Biochemist: This surface mixes acidic, basic and hydrophobic side chains, so a binder must cover greasy patches without stranding charges away from water. How does an antibody Fv manage that against the bacterial YcgL domain-containing protein BW247_15695?

The target sequence: MKCFVYRSERRADTYLYLPRADDFSTVPEALMRVFGKASLALEFELTPARKLAQAEPRQVMESLREQGFYLQMPPANETLI

The starting Fv: VH: QVQLQESGAEVMKPGASVKISCKATGYTIADFEMEWVKQRPGHGLEWIGEIDVSRGYIYYNEKFKGKATFTADTSSNTAYMQLSSLTSEDSAVYYCARLHQGLGYWGQGTTLTVSS VL: DIELTQSPATLSVTPGDSVSLSCRASQSVEFLLHWYQQKSHESPRLLIKYVDMLDSGIPSRFSGSGSGTDFTLSINSVETEDFGMYFCQQGYSYPWTFGGGTKLEIK

Predicted complex (target, then binder):
Amino acid sequence: MKCFVYRSERRADTYLYLPRADDFSTVPEALMRVFGKASLALEFELTPARKLAQAEPRQVMESLREQGFYLQMPPANETLI
Amino acid sequence: QVQLQESGAEVMKPGASVKISCKATGYTIADFEMEWVKQRPGHGLEWIGEIDVSRGYIYYNEKFKGKATFTADTSSNTAYMQLSSLTSEDSAVYYCARLHQGLGYWGQGTTLTVSS
Amino acid sequence: DIELTQSPATLSVTPGDSVSLSCRASQSVEFLLHWYQQKSHESPRLLIKYVDMLDSGIPSRFSGSGSGTDFTLSINSVETEDFGMYFCQQGYSYPWTFGGGTKLEIK
Repeated sequence: MKCFVYRSERRADTYLYLPRADDFSTVPEALMRVFGKASLALEFELTPARKLAQAEPRQVMESLREQGFYLQMPPANETLI
Repeated sequence: QVQLQESGAEVMKPGASVKISCKATGYTIADFEMEWVKQRPGHGLEWIGEIDVSRGYIYYNEKFKGKATFTADTSSNTAYMQLSSLTSEDSAVYYCARLHQGLGYWGQGTTLTVSS
Repeated sequence: DIELTQSPATLSVTPGDSVSLSCRASQSVEFLLHWYQQKSHESPRLLIKYVDMLDSGIPSRFSGSGSGTDFTLSINSVETEDFGMYFCQQGYSYPWTFGGGTKLEIK
């Protein structure tokens, strides 16, 4: 499936993945207020075999199909165990 | 289609250990984080922690460090939580839940009763 | 830890009433606030994610609003199947936390 990745101008290391370019209509309003201005960072073909740095491709694909977006944020906090 | 099936209710003595299973069907547990939640009457819902099988990360709520241990078996598509050194405070319903921008799928709950 | 304080603890209403349930966070959780319903002897059910996005299959009489520290779950014209417990949950900072719940009961 085609995937369009947008960088948040307001939040470091925060990205929105969309199935259609510039179509933010499926993204929650509260999220968009925090995310702010979006700039296209990457466009690619997403497959189950595609390696992503901070996401599972099948999880992203399910989110895009079912919700119309996928939000990638930096880890909130890691606790060493 | 997505379903989380937990192991059955347990009655245990203080000081014992118990291992609760959470078998997933309709998806692969490596693809999504799994959360564990405790519920006692009058105490609401408490988040125990999270396991990310694909990245190999486990995050415990500090309150449950040393109490809870998460493991997973990808060949059986099953997540596990072990509770050690049981006390009456551990008597509760325990849930597993799949994280997907919210907790949309929950196990049916495992009731643990710890009594002498 | 981020505390979520839900109010009121109990809300007694007649079917057909419209109600609002409050969730207040001890510090900002931005938009990472979700709502769950739990009926007696059942697992929690996701209602609303990210403040205002209804989960699939949730009736449109449910809605969410708010931001930062103050959030509201609204039910327009309560139906008999809506009675039960309602919890908010933040996914902003570990440890994840839930509110203490609001019980919606028949008057």

Structural biologist: All the structures and binding effects here are computed, not measured. Numbering is sequential along each chain. HC and LC mark the antibody's heavy and light chains, and unmarked residues are the target's. Each trial modifies the best design so far and is compared with it.

Biochemist: The first trial combines HC Phe32 to Gly with LC Asp52 to Met. What do the old residues touch?

Structural biologist: The starting Fv has no reliable pose, so no contacts can be assigned. Predicted affinity is lower, and both substitutions are dropped. The variant has no clear pose either, leaving the cause unknown.

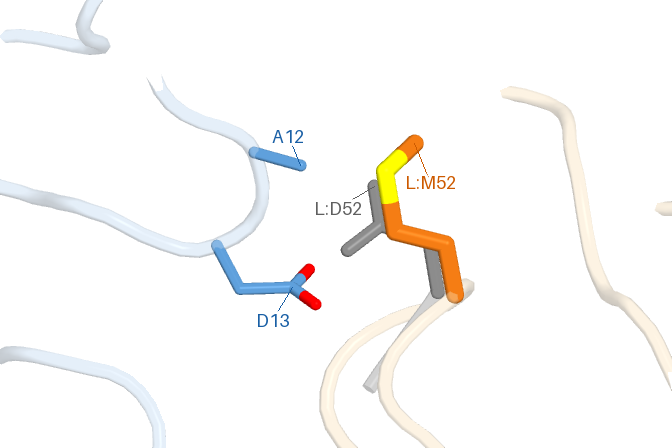
LC Asp52 to Met near target Ala12 and Asp13, with the old binder laid onto the new pose (old side chain gray, new orange, target blue). Each close-up shows one of several predicted models, with close polar atoms joined by dashes; the text goes by what most predictions agree on, which may be fewer bonds.

Biochemist: What about HC Tyr57 to Lys, HC Ile58 to Thr and LC Val29 to Asp, again without known contacts?

Structural biologist: The modelled interface improves, and all three are kept. A pose emerges in which LC Asp29 grazes the target's Arg11, while neither new HC residue makes a lasting contact. An acid near arginine may help, but such sparse contacts explain little.

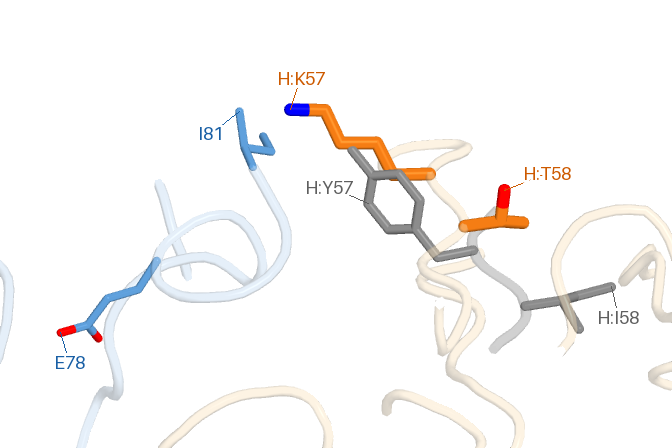
HC Tyr57 to Lys and HC Ile58 to Thr, with target Glu78 and Ile81.

Biochemist: Next come HC Arg55 to Leu, HC Tyr59 to Ile and LC Tyr94 to Trp.

Structural biologist: In CDR-H2, the arginine forms a salt bridge with the target's Glu56, hydrogen-bonds to the Ala53 backbone and lies against Gln54. Both tyrosines rest on Ala76. Predicted affinity is far lower, so the set is discarded. No dependable pose remains. Leucine cannot supply arginine's polar bonds, though the other substitutions may share the blame.

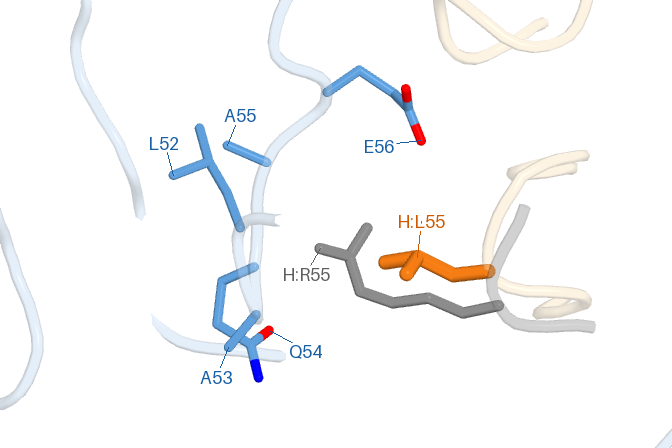
HC Arg55 to Leu, with target Leu52 through Glu56.

Biochemist: And LC Tyr50 to Trp, LC Val51 to Tyr and LC Gly91 to Leu?

Structural biologist: The tyrosine covers the target's Pro28, Leu31 and Phe69, the valine meets Ala30, and the glycine just reaches Met73. The modelled interface deteriorates sharply, and none is kept. The pose becomes uncertain. Every replacement is larger, so crowding is a plausible cause.

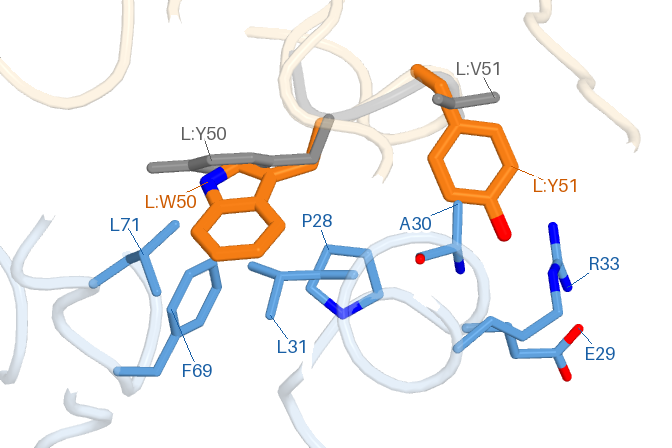
LC Tyr50 to Trp and LC Val51 to Tyr, laid onto the earlier pose near target Pro28, Ala30, Leu31 and Phe69.

Biochemist: What does HC Glu33 to Lys do alone?

Structural biologist: This CDR-H1 glutamate hydrogen-bonds to the target's Gln59. With lysine, predicted affinity is much lower, so glutamate stays. The variant has no well-defined pose, which suggests that a long, positive side chain fits poorly here.

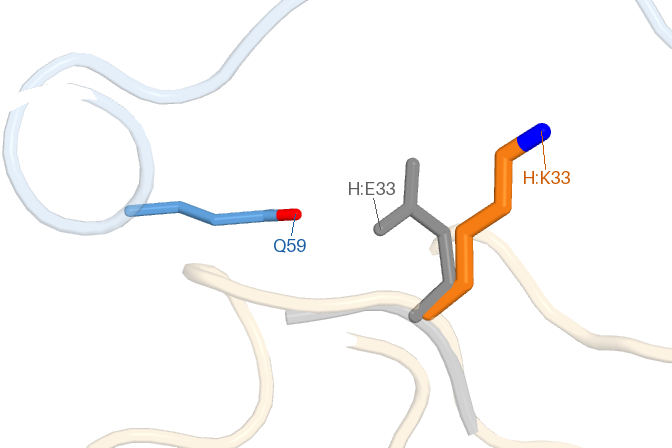
HC Glu33 to Lys, laid onto the earlier pose beside target Gln59.

Biochemist: How about HC Asp52 to Tyr?

Structural biologist: The aspartate has no consistent partner on the target. Predicted affinity is higher, and tyrosine is carried forward. It packs against Glu56 and hydrogen-bonds to Gln59, probably helping through longer reach and by removing negative charge near Glu56. Elsewhere, LC Phe31 gains contact with the target's Leu31, Val34 and Met73, while HC Gln101 leaves Tyr70 and Leu71.

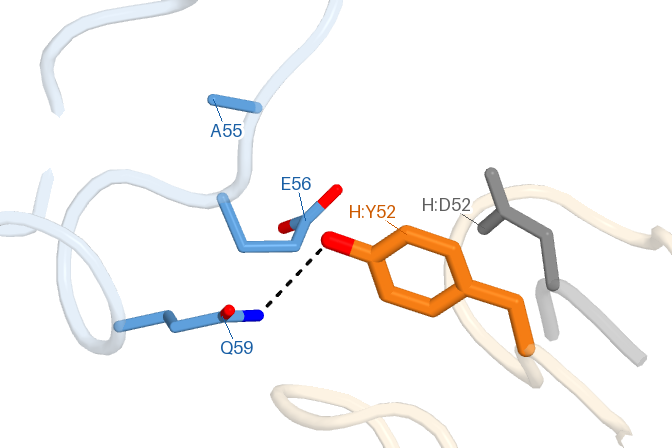
HC Asp52 to Tyr, with target Ala55, Glu56 and Gln59.

Biochemist: Then HC Ser54 to Leu with HC Tyr59 to Phe?

Structural biologist: The serine touches and hydrogen-bonds to the target's Glu56, and the tyrosine sits on Ala76. The modelled interface deteriorates, so both are rejected. The leucine still meets Glu56 but cannot hydrogen-bond to it, and the phenylalanine only brushes Thr79. Packing on Arg58 and Glu62 by CDR-H1 also disappears. Either missing hydroxyl could matter.

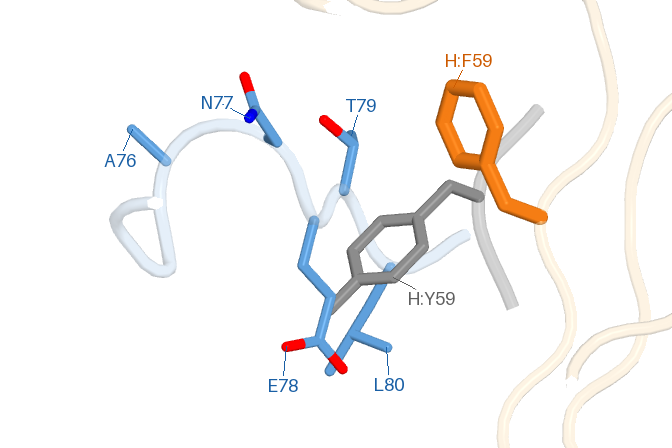
HC Tyr59 to Phe, with target Ala76 through Leu80.

Biochemist: What happens with HC Ala30 to Thr and LC Tyr92 to Glu?

Structural biologist: The alanine skims the target's Glu56. The tyrosine, in CDR-L3, hydrogen-bonds to Arg11 and packs against it and Met73. This pair gives higher predicted affinity and is retained. The threonine remains marginal, whereas the glutamate forms a salt bridge with Arg11, the likelier source of the gain. HC Tyr52 also shifts its hydrogen bond from Gln59 to Glu56.

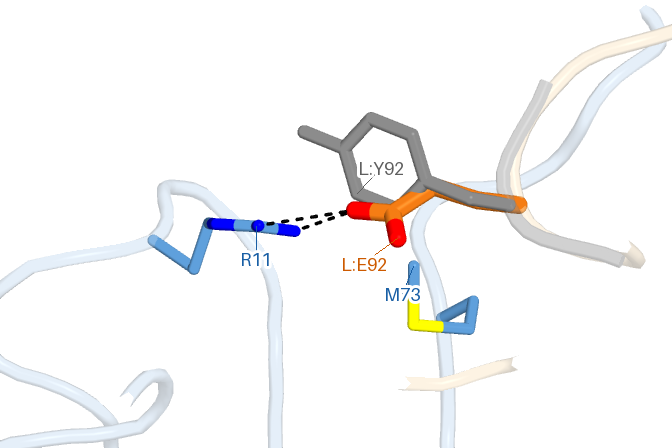
LC Tyr92 to Glu, with target Arg11 and Met73.

Biochemist: Take HC Gln101 to Asn together with LC Phe31 to Leu.

Structural biologist: The CDR-H3 glutamine lies against the target's Gln67 and Tyr70. The CDR-L1 phenylalanine sits among Arg11, Leu31, Val34, Leu71 and Met73. Predicted affinity is essentially unchanged, so the best design so far stands. The asparagine hydrogen-bonds to Ser63 and Gln67, while the leucine barely reaches Val34. Polar gains may offset lost packing.

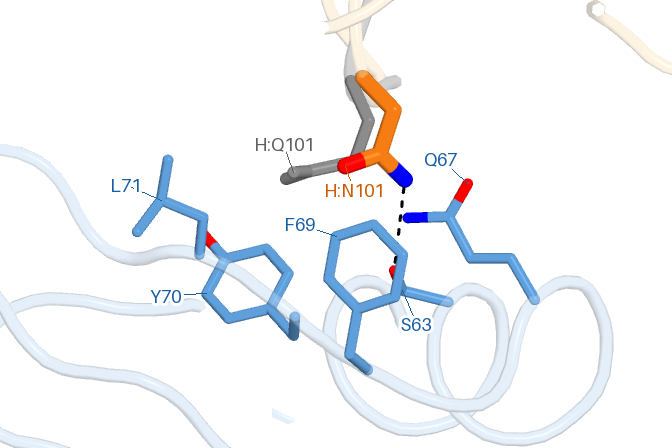
HC Gln101 to Asn, with target Ser63, Gln67, Phe69, Tyr70 and Leu71.

Biochemist: What about HC Arg55 to Trp and HC Arg98 to His?

Structural biologist: The first arginine bonds to the target's backbone at Leu52, Ala53 and Ala55, touches Gln54 and pairs with Glu56. The second forms a salt bridge with Glu62. The modelled interface deteriorates severely, and both arginines stay. The variant has no credible pose, probably because neither tryptophan nor a mostly neutral histidine replaces a positive charge facing glutamate.

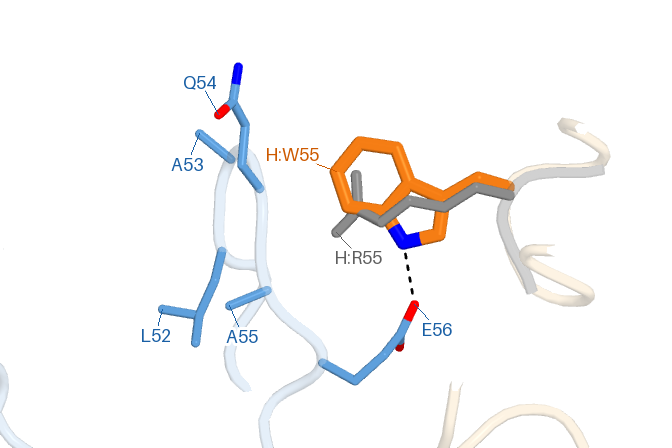
HC Arg55 to Trp, with target Leu52 through Glu56.

Biochemist: And HC Tyr52 to Gln with LC Met53 to Leu?

Structural biologist: The tyrosine packs against and hydrogen-bonds to the target's Glu56, and the methionine touches Pro28, Gln67 and Phe69. Predicted affinity is far lower, so neither is adopted. The glutamine finds no steady partner, the leucine loses Gln67, and HC Arg55 gives up its backbone bonds to Leu52 and Ala55 while gaining one to Gln54. The tyrosine ring may help position that arginine.

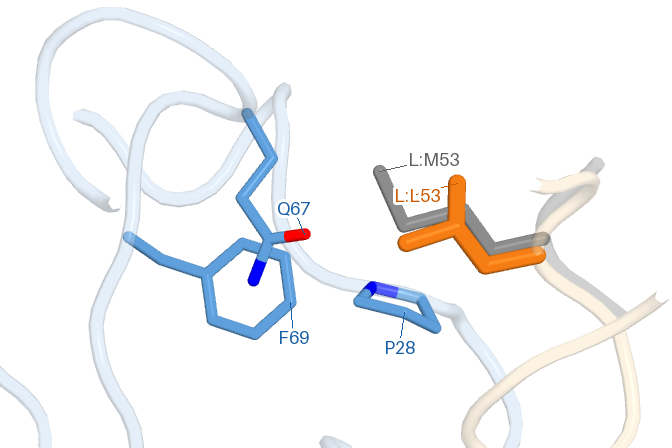
LC Met53 to Leu, with target Pro28, Gln67 and Phe69.

Biochemist: Next are HC Lys57 to His, HC Arg98 to Glu and LC Ser93 to Asn.

Structural biologist: The lysine now rests on the target's Asn77, the arginine pairs with Glu62, and the serine has no stable contact. A large deterioration of the modelled interface rules the set out. None of the new residues engages the target, and HC His100 loses Glu62 too. Replacing that glutamate's positive partner with another acid is the chief suspect.

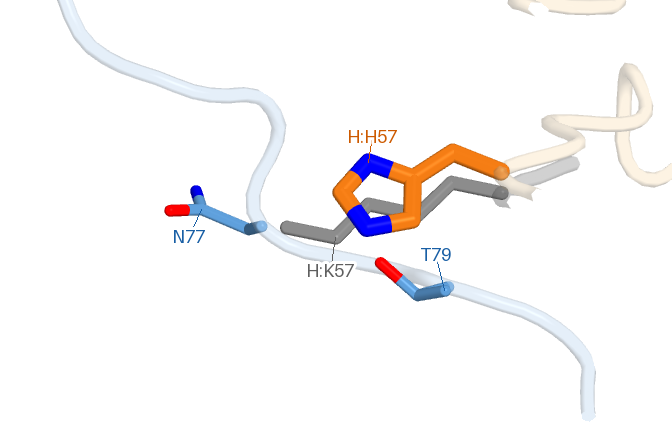
HC Lys57 to His, with target Asn77 and Thr79.

Biochemist: How do HC His100 to Gln, HC Gly102 to Tyr and LC Phe31 to Leu fare?

Structural biologist: The histidine hydrogen-bonds to the target's Glu62 and packs against it and Ser63. The glycine makes no regular contact, and the phenylalanine occupies the patch around Val34. The modelled interface improves, and all three go forward. The glutamine hydrogen-bonds to Ser63 and the tyrosine to Gln67. The leucine has no steady contact, but LC Glu30 gains a salt bridge with Arg10. The new polar bonds may outweigh the lost packing and the loss of HC Glu33's bond to Gln59.

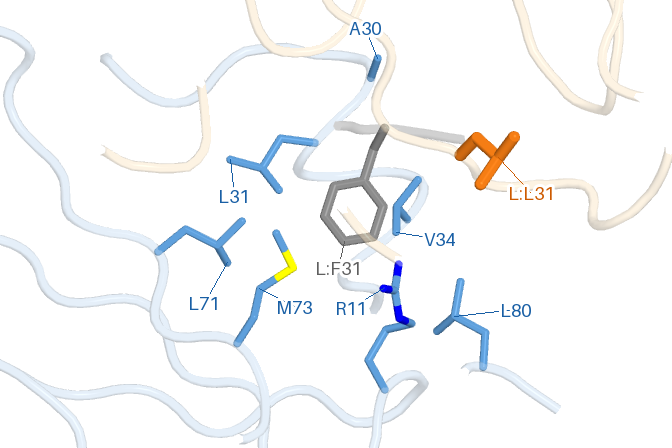
LC Phe31 to Leu, with target Arg11, Leu31, Val34, Leu71 and Met73.

Biochemist: What of HC Gln101 to Asn with LC Glu30 to Ile?

Structural biologist: The glutamine now hydrogen-bonds to the target's Leu71 backbone, while the glutamate pairs with Arg10 and touches Val34. Predicted affinity is higher, making this the best design so far. The asparagine keeps the backbone bond, and the isoleucine only grazes Val34. HC Glu33 and HC Gln100 engage Gln59, and the LC Asp29 backbone bonds to Arg11. The benefit may be indirect, since the replaced residues' own contacts do not explain it.

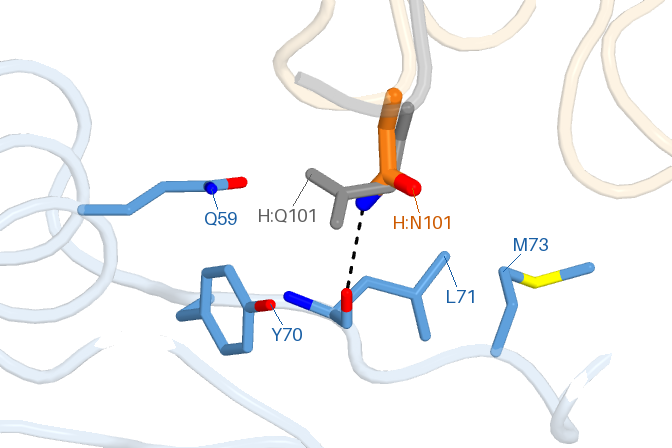
HC Gln101 to Asn, with target Gln59, Tyr70, Leu71 and Met73.

Biochemist: Then HC Phe32 to Val and LC Ile30 to Leu?

Structural biologist: The phenylalanine spans the target's Gln59 and Glu62, and the isoleucine is at the edge of Val34. Lower predicted affinity means both are dropped. The leucine behaves like isoleucine, but the valine reaches only Gln59, which loses its contacts with HC Asp31, HC Glu33 and HC Gln100. The ring probably supports that network.

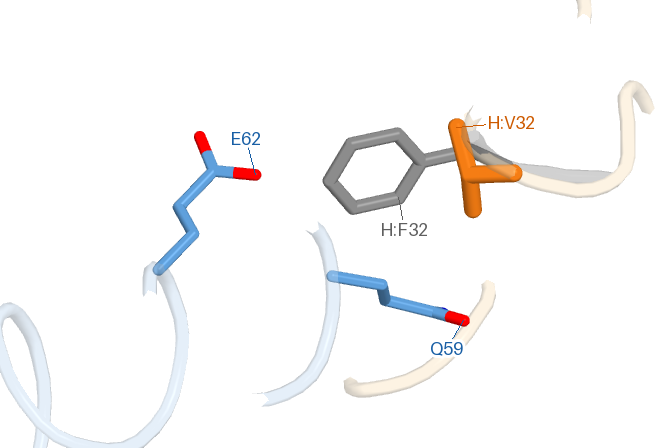
HC Phe32 to Val, with target Gln59 and Glu62.

Biochemist: What about HC Tyr102 to Gly, LC Leu31 to Phe and LC Asp55 to Asn?

Structural biologist: By now the tyrosine only brushes the target's Gln67, while the leucine has settled among Arg11, Leu31, Val34, Leu71 and Met73. The aspartate has no lasting contact. The modelled interface deteriorates greatly, and nothing is kept. Phenylalanine touches the same residues as leucine, and the glycine and new asparagine hold none. HC Asn101 trades its Leu71 backbone bond for one to Gln67. Glycine might loosen CDR-H3, but the contacts hardly explain so large a drop.

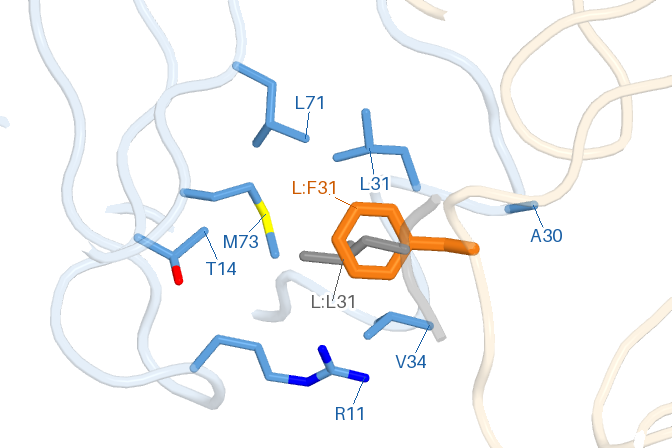
LC Leu31 to Phe, with target Arg11, Leu31, Val34, Leu71 and Met73.

Biochemist: And HC Asp31 to Asn, HC Ser54 to Val and HC Arg55 to Tyr?

Structural biologist: The aspartate lies against the target's Arg58, with its backbone bonded to Gln59. The serine and arginine both bond to Glu56, and the arginine also holds the backbone of Leu52, Ala53 and Ala55. Predicted affinity is lower, so the set is abandoned. The asparagine preserves the old contacts, but it and the valine merely pack on Glu56, and the tyrosine bonds only to Ala55. HC Tyr52 also leaves Glu56, so stripping that carboxylate of polar partners is the likely cost.

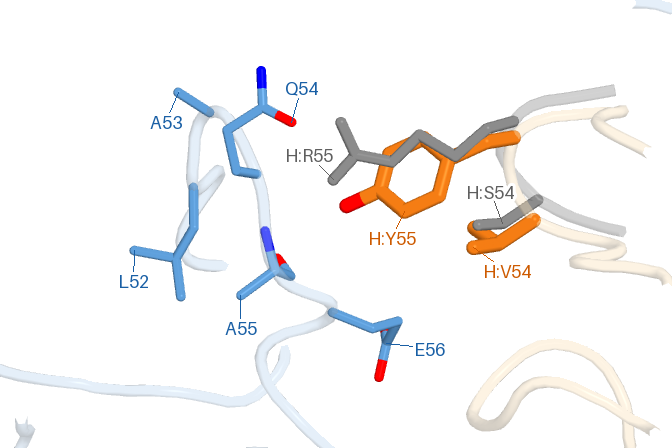
HC Arg55 to Tyr and HC Ser54 to Val, with target Leu52 through Glu56.

Biochemist: What does LC Tyr94 to Arg do?

Structural biologist: The tyrosine rests on the target's Ala76. The modelled interface is about as good as before, and tyrosine stays. Arginine packs there too, suggesting that the contact needs no ring. HC Glu33 loses its bond to Gln59 without evident cost.

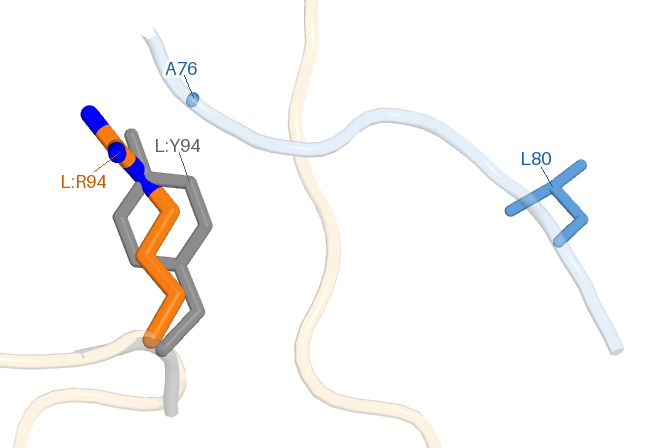
LC Tyr94 to Arg, with target Ala76 and Leu80.

Biochemist: Which design is best overall?

Structural biologist: The one reached with HC Gln101 to Asn and LC Glu30 to Ile. It has a well-defined modelled interface and far higher predicted affinity than the start.

Its sequence: VH: QVQLQESGAEVMKPGASVKISCKATGYTITDFEMEWVKQRPGHGLEWIGEIYVSRGKTYYNEKFKGKATFTADTSSNTAYMQLSSLTSEDSAVYYCARLQNYLGYWGQGTTLTVSS VL: DIELTQSPATLSVTPGDSVSLSCRASQSDILLLHWYQQKSHESPRLLIKYVDMLDSGIPSRFSGSGSGTDFTLSINSVETEDFGMYFCQQGESYPWTFGGGTKLEIK

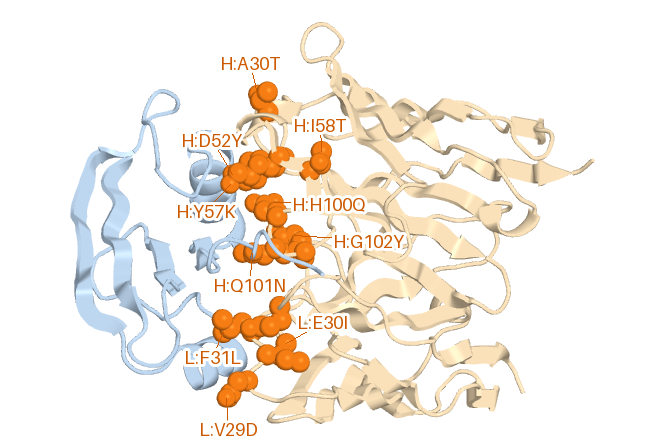
The final complex, with the target pale blue, the binder pale orange and side chains that differ from the start as orange spheres.

Biochemist: So what does this target want from a binder?

Structural biologist: The predictions favor matched polar partners beside well-fitted hydrophobic packing. The target's Glu56 takes hydrogen bonds from HC Tyr52 and HC Ser54 and a salt bridge from HC Arg55, which also grips the neighboring backbone. Glu62 pairs with HC Arg98. The ring of HC Phe32 and the acid of HC Glu33 meet Gln59, while the amides of HC Gln100 and HC Asn101 bond to Ser63 and the Leu71 backbone.

The target's Arg10 and Arg11 suit acids at LC 29 and LC 92. Its hydrophobic surface, including Pro28, Leu31, Val34, Phe69 and Met73, is covered by LC Leu31, LC Tyr50 and LC Met53.

The predictions disfavor lysine at HC 33, removing the polar partners of Glu56 or Glu62, shrinking HC Phe32 or HC Tyr102, and enlarging LC 50, LC 51 and LC 91 together. Apart from HC Tyr52 and HC Glu33, these preferences rest on modelled contacts and grouped substitutions, so each position's share remains uncertain.